The starting design is a 76-residue minibinder directed at an ABM domain-containing protein from Pseudomonadota.

Target sequence: MYVTMNRFKIKPEFADAYIQVWKDAGVRTKDVDGFLEFKFFRLDSKEEGYVLFSSYAVWENKEKFLAWTKSEHFRKSHATGVANREMYVEHPHLECFDVLF

Starting design: SVEDEYLKKLKAILRWYFDVIDILNKLIRKLMENPEDPENKRLIKILEELQKLAKEIWDEKMDKGYEEDDRKKAQQ

Predicted starting complex, target first:
């Protein structure tokens, strides 16, 4: 198994709208080969200047995730994010994890 | 490893794309404050073409993996 998390620092005035963006989009990767699970988290703590959200995705293995990053599906998903750019404090931060146990 | 270098490149390209699109959207938003101005309409079209070019650059940098996979599947 391989886990990916993308961290989103969102301006506080857009936090509720950002949740709705993800709800309306749904799980875009649900039919992607090797995709297993998705969760969307908000950090349960106060941060000054932003609200932190994280996507959480589980893949069968690293190779399946990397294959998705090379696909047109991946490119299209990122191209549609432009309309929400003003909500972000800074660019997203992708973290990728090997599952140890 | 080769995969680790790929992930570094991917993160760098994603950051670059995010930053470029932000600048272009800010410019377009400013021009849209006066959308009736013919010069603003012309400039917005130019900025939209730059957005298209930014997507093409990103696609070109990522296409080698995508097109190779499609070629292999088509040959099967």
């Amino acid at each position: 198994m391989y886990v990916t998390m993308n961290r989103f620092k969102i301006k506080p005035e857009f936090a509720d709208a950002y949740i709705q963006v993800w709800k309306d989009a749904g799980v875009r990767t649900k039919d992607v080969d090797g995709f297993l699970e998705f969760k969307f988290f908000r950090l349960d703590s106060k941060e000054e200047g932003y609200v932190l959200f994280s996507s959480y995705a589980v893949w069968e293995n690293k190779e399946k995730f990397l294959a998705w990053t090379k696909s047109e599906h991946f490119r299209k998903s990122h191209a549609t994010g432009v309309a929400n750019r003003e909500m972000y404090v800074e660019h997203p931060h992708l973290e990728c994890f090997d599952v140890l146990f | 490893s080769v995969e680790d270098e790929y992930l570094k490149k991917l993160k760098a390209i994603l950051r670059w794309y995010f930053d470029v699109i932000d600048i272009l959207n800010k410019l377009i938003r400013k021009l849209m404050e006066n959308p009736e101005d013919p010069e603003n309409k012309r400039l917005i079209k130019i900025l939209e073409e730059l957005q298209k070019l930014a997507k093409e650059i990103w696609d070109e940098k990522m296409d080698k993996g995508y097109e190779e996979d499609d070629r292999k599947k088509a040959q099967q």

All structures and effects on binding described here come from computation, not experiment.

The binder's first helix supplies most of the interface. Its early turns lie against a helical surface of the target that includes L66, T69 and F74, and its later turns run past the target's R85 and the loop containing H91. The binder's second helix meets the target around K70, F74 and R75. Each variant is compared with the parent sequence, meaning the best design at that point.

What happens to binding with Y66K? The binder's Y66, in the second helix, rests against the target's K70, and the edit trades its ring for a flexible, positively charged chain.

Result: Predicted affinity is essentially unchanged, and the edit is not kept. K66 only grazes the target's K70, which suggests that the tyrosine's contact contributes little in this design.

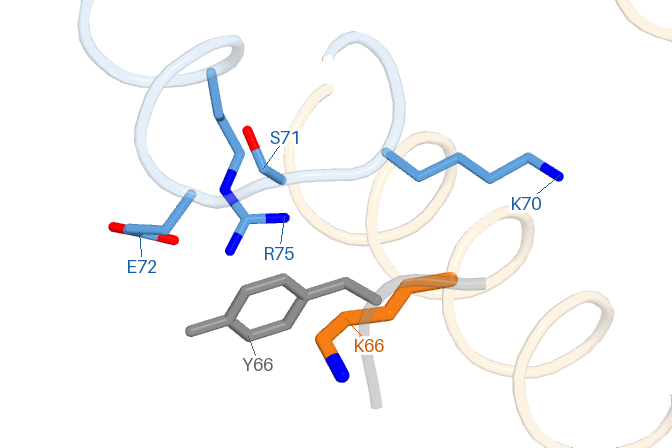
Y66K, with the old side chain in gray, the new one in orange, and target residues K70, S71, E72 and R75 in blue. Only one of the repeated predictions is pictured each time, with dashes for its possible hydrogen bonds; a bond that most other predictions lack is treated as absent in the text.

How does F18L fare? In the first helix, the binder's F18 nestles among the target's R85, Y88, E90, H91 and P92. Leucine is also hydrophobic, but smaller and not aromatic.

Result: The edit is predicted to impair binding severely, so F18 stays. The variant cannot be placed reliably on the target, leaving its contacts unknown. A broad, flat ring probably fills this loop site in a way that a branched chain cannot.

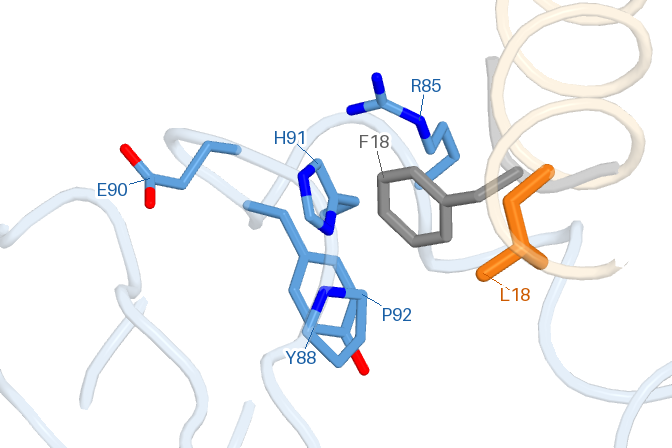
F18L laid onto the parent's pose, with target residues R85, Y88, E90, H91 and P92.

What does R15L do? The binder's R15, in the first helix, lies against the target's H91 and hydrogen bonds to it. Leucine offers a shorter, nonpolar surface.

Result: Predicted affinity decreases, and R15 is retained. The modelled arrangement is uncertain, but a leucine side chain cannot form the hydrogen bond, a plausible source of the loss.

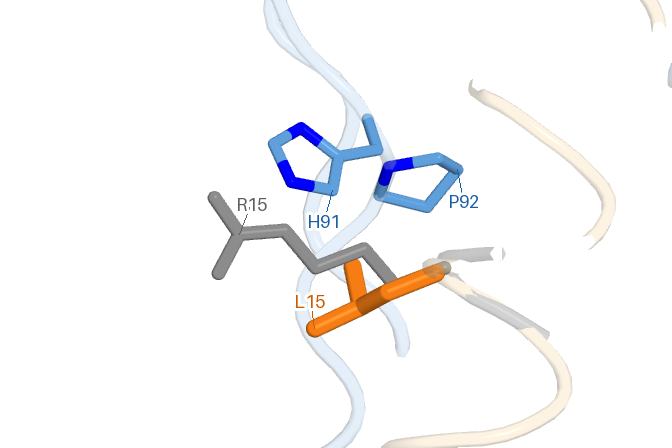
R15L beside target residues H91 and P92.

Does N25L change binding? The binder's N25, farther along the first helix, only brushes the target's V82 and R85. The edit puts a hydrophobic group of similar size in place of its amide.

Result: Predicted affinity decreases sharply, and the edit is dropped. No dependable bound structure emerges, and the asparagine's faint contacts do not explain so large an effect.

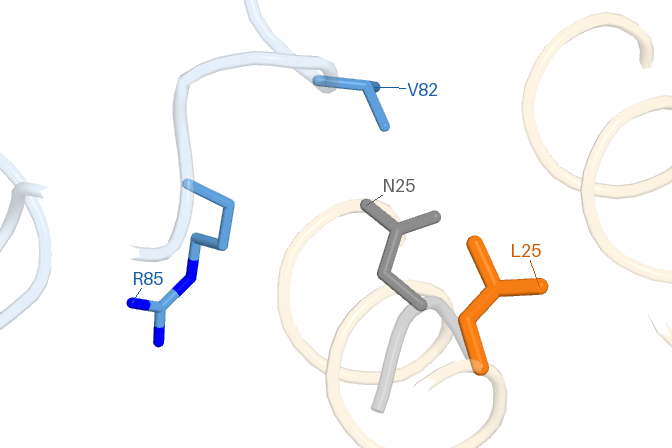
N25L laid onto the parent's pose, near target residues V82 and R85.

What follows from L10A? The binder's L10, in the first helix, sits against the target's T69 and F74. Alanine suits a helix and trims the side chain to a methyl group.

Result: The edit is predicted to impair binding greatly and is discarded. The binder's placement becomes uncertain. Alanine is probably too short to cover the nonpolar surface that leucine buries.

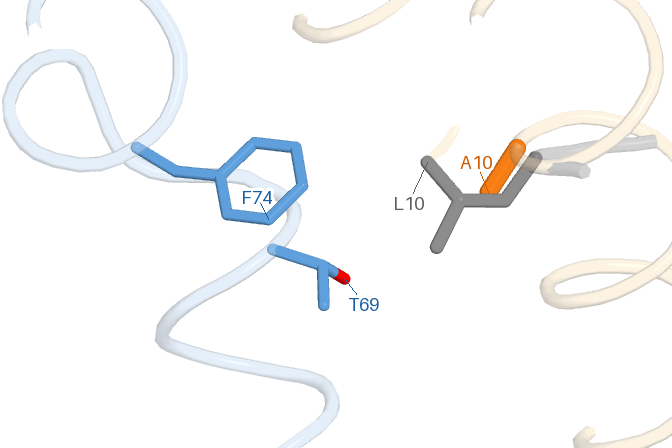
L10A superimposed on the parent's pose, with target residues T69 and F74.

And L10H? Here the same leucine against the target's T69 and F74 gives way to a polar aromatic ring.

Result: Again predicted affinity decreases steeply, with no trustworthy model of the complex, and L10 remains. Bulk alone seems insufficient. Histidine has a different shape, and its nitrogens are costly to bury without hydrogen-bond partners.

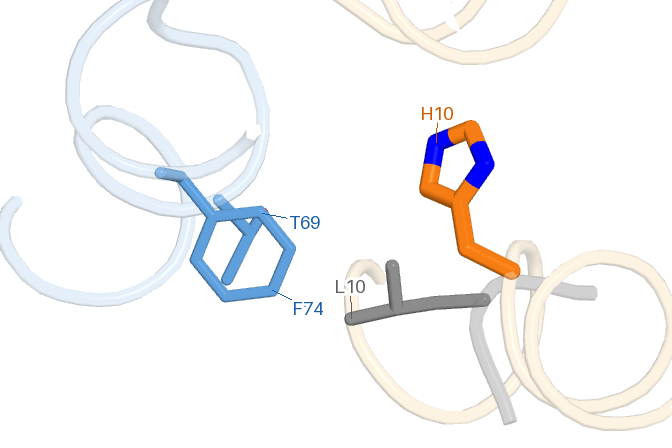
L10H laid onto the parent's pose, with target residues T69 and F74.

What is the effect of E3D? Near the start of the first helix, the binder's E3 touches the target's K62 and L66, forms a salt bridge with K62, and lies close to the target's like-charged E63. Aspartate carries the same charge on a shorter chain.

Result: Predicted binding holds about level, and the parent sequence stands. D3 contacts only the target's L66. Losing the salt bridge may be offset by less repulsion from E63, or neither may matter much.

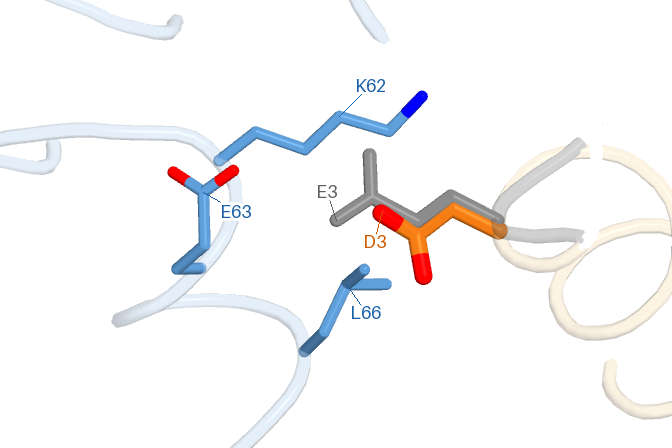
E3D with target residues K62, E63 and L66.

How does binding respond to Y6T? The binder's Y6, in the first helix, lies across the target's L66 and K70 and hydrogen bonds to its T69. Threonine carries a hydroxyl on a small, branched side chain.

Result: The edit is predicted to impair binding and is set aside. Its contacts cannot be assigned with confidence. Threonine probably lacks both the ring's packing surface and the reach to put a hydroxyl in the same place.

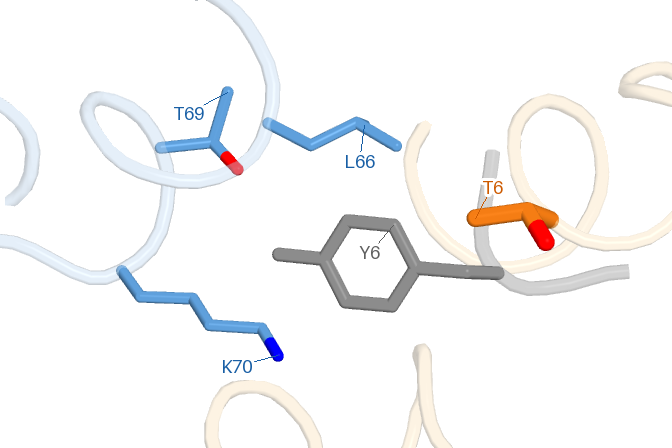
Y6T with target residues L66, T69 and K70.

What about L10N? Asparagine is close in size to the binder's leucine, but presents an amide to the target's T69 and F74.

Result: Predicted affinity decreases greatly, with no well-defined placement, so leucine stays. Taken with alanine and histidine, this suggests that the position needs both sufficient size and nonpolar character.

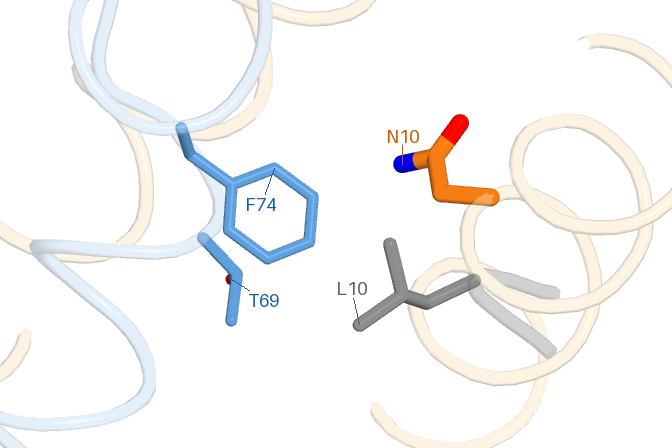
L10N superimposed on the parent's pose, with target residues T69 and F74.

Where does E3V lead? The binder's glutamate, which touches the target's L66 and pairs with its K62, becomes a compact hydrophobic residue.

Result: The edit is predicted to impair binding and is not adopted. The bound arrangement is unclear. Since aspartate is tolerated without the salt bridge, that bond alone is an unlikely explanation. Negative charge often stabilizes the first turn of a helix, whereas valine is uncharged and a mediocre helix former.

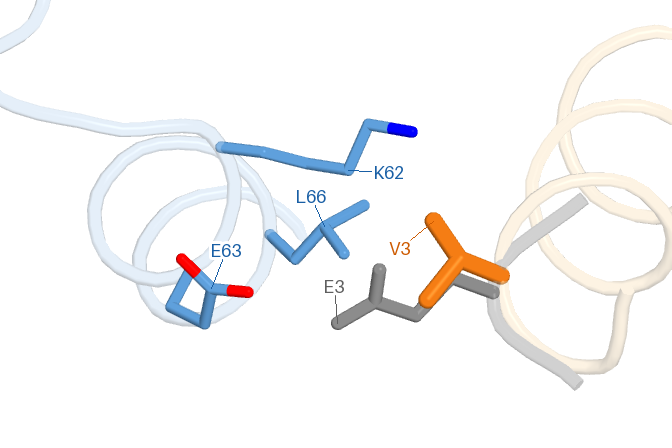
E3V with target residues K62, E63 and L66.

What happens with D59Y? The binder's D59, in the second helix, forms a salt bridge with the target's R75. The edit replaces the charge with a large aromatic side chain.

Result: Predicted affinity increases, and D59Y enters the parent sequence. Y59 lies against the target's R75, and aromatic rings generally pair well with arginine's flat, charged end. Contacts also shift along the first helix. The binder's Y17 now touches the target's A79 and hydrogen bonds to its backbone, the binder's I21 moves from the target's V82 to R85, and the binder's D22 loses its salt bridge with R85. The gain may come from this wider adjustment as well as from the ring.

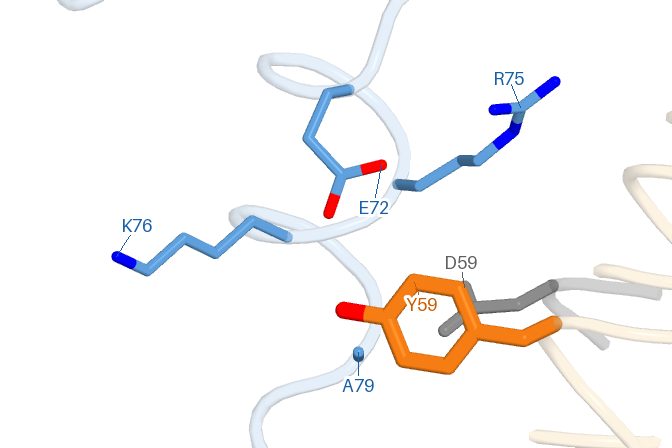
D59Y with target residues E72, R75, K76 and A79.

How does Y6F fare in this new parent sequence? The binder's Y6 contacts the target's L66, T69 and K70, with a hydrogen bond to T69. Phenylalanine differs only in lacking the hydroxyl.

Result: Predicted affinity decreases, and tyrosine is kept. F6 still meets the target's L66 and K70 but loses T69. Farther away, the binder's Y17 gives up the target's A79 for V82, and the binder's F18 loses a backbone hydrogen bond to the target's R85. The binder's I21 regains V82 and its D22 regains the R85 salt bridge, apparently without compensating. The hydroxyl may help set the position of the whole helix.

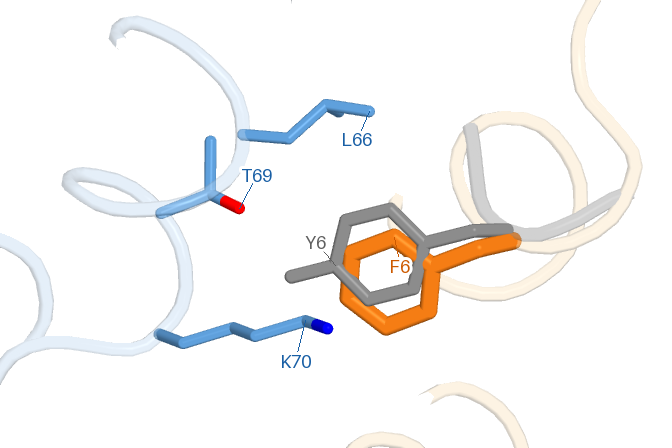
Y6F with target residues L66, T69 and K70.

What does L7Y do? The binder's L7, in the first helix, rests on the target's L66. Tyrosine offers a larger surface with a polar tip.

Result: The edit is predicted to impair binding severely and is rejected. There is no reliable structure to inspect, but the long, rigid side chain may crowd a space that fits leucine.

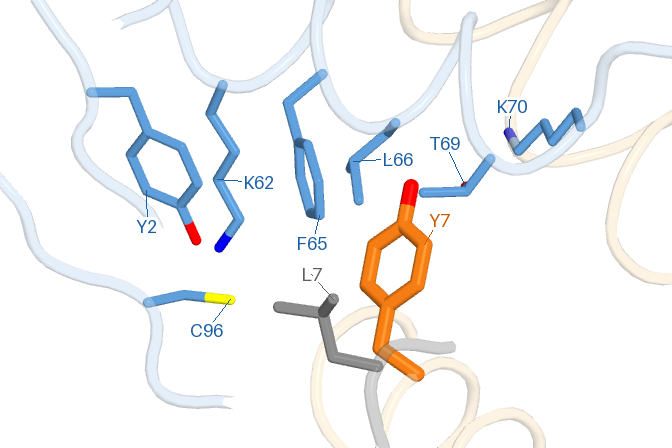
L7Y laid onto the parent's pose, among target residues including Y2, F65, L66 and C96.

Does Y6T behave differently with Y59 present? The edit again replaces the binder's tyrosine that spans the target's L66, T69 and K70 and hydrogen bonds to T69.

Result: Predicted affinity decreases, this time by a wide margin, and Y6 remains. The variant's position on the target is unresolved. Phenylalanine costs less in the same parent sequence, suggesting that the ring and a well-placed hydroxyl both contribute.

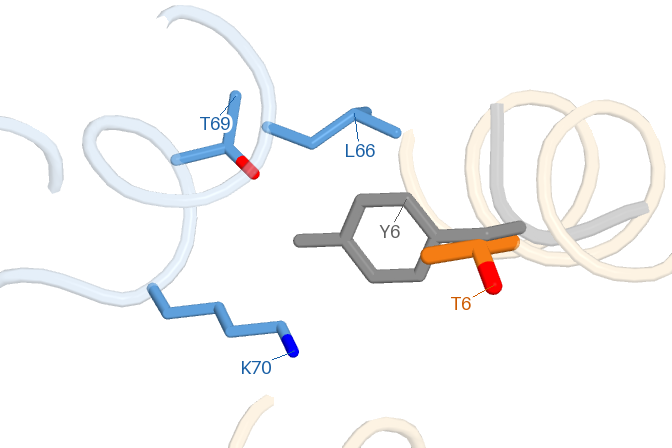
Y6T beside target residues L66, T69 and K70.

What does Y66K do with Y59 present? The binder's Y66 still leans on the target's K70 before the edit.

Result: The edit is now predicted to improve binding and joins D59Y in the parent sequence. K66 lies against the target's K70, where earlier it only grazed it. Two lysines can touch through their hydrocarbon stems while their charges point apart, though this contact alone does not explain the gain. D59Y may have seated the second helix differently.

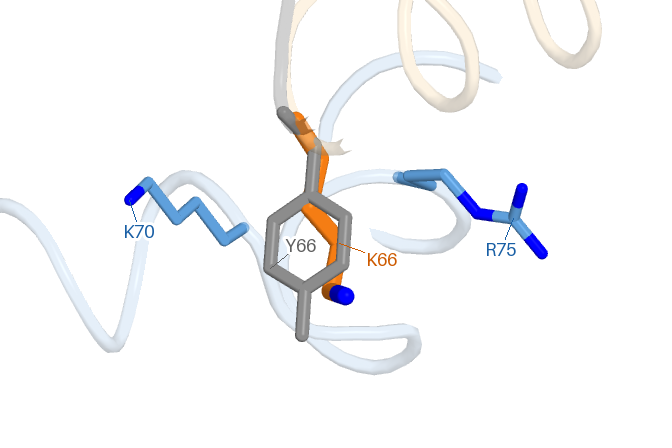
Y66K with target residues K70 and R75.

How does E3D fare alongside Y59 and K66? In this parent sequence, the binder's E3 touches only the target's L66 and has no salt bridge with its K62.

Result: Predicted affinity increases greatly, and the edit is kept. D3 contacts both K62 and L66 of the target, while the binder's W58 and Y59 gain contact with the target's A79. With no salt bridge left to lose, the shorter acid may let both helices settle more snugly, which would fit its neutral effect in the starting design.

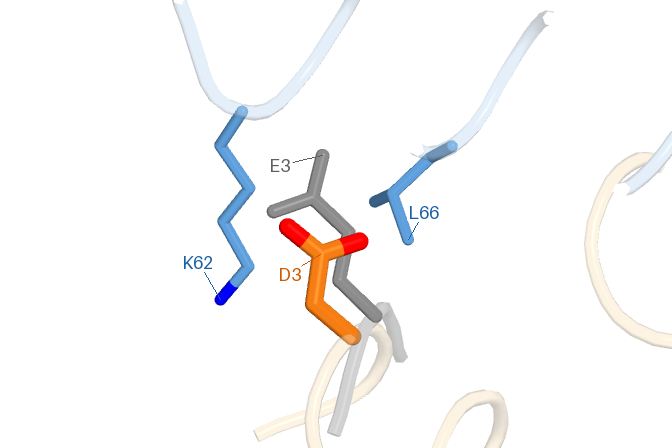
E3D with target residues K62 and L66.

The best design overall carries E3D, D59Y and Y66K, and is predicted to bind far better than the starting design, with a confidently modelled interface.

Final design: SVDDEYLKKLKAILRWYFDVIDILNKLIRKLMENPEDPENKRLIKILEELQKLAKEIWYEKMDKGKEEDDRKKAQQ

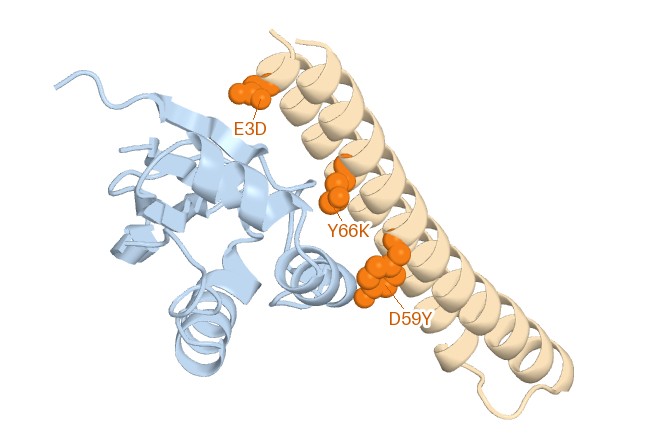
The final complex, with the target in pale blue, the binder in pale orange, and the side chains changed by E3D, D59Y and Y66K as orange spheres.

For this target, the predictions favor a closely fitted first helix. On the binder, that means tyrosine at position 6 to cover the target's L66 and K70 and hydrogen bond to T69, leucine at 7 against L66, and leucine at 10 against T69 and F74. Toward the target's loop, they favor arginine at binder position 15 to hydrogen bond with H91, and phenylalanine at 18 among Y88, H91 and P92. They disfavor small or polar residues at 10, a bulky ring at 7, loss of the ring or hydroxyl at 6, valine at 3, and leucine at 15, 18 or 25, so added hydrophobicity is no general remedy.

Around that core, the predictions favor tyrosine at binder position 59 against the target's R75 and A79, lysine at 66 beside the target's K70, and a short acidic side chain at 3 by the target's K62 and L66. The last two are neutral in the starting design and predicted to help only after other changes, so a neutral edit can be worth revisiting once the interface has shifted.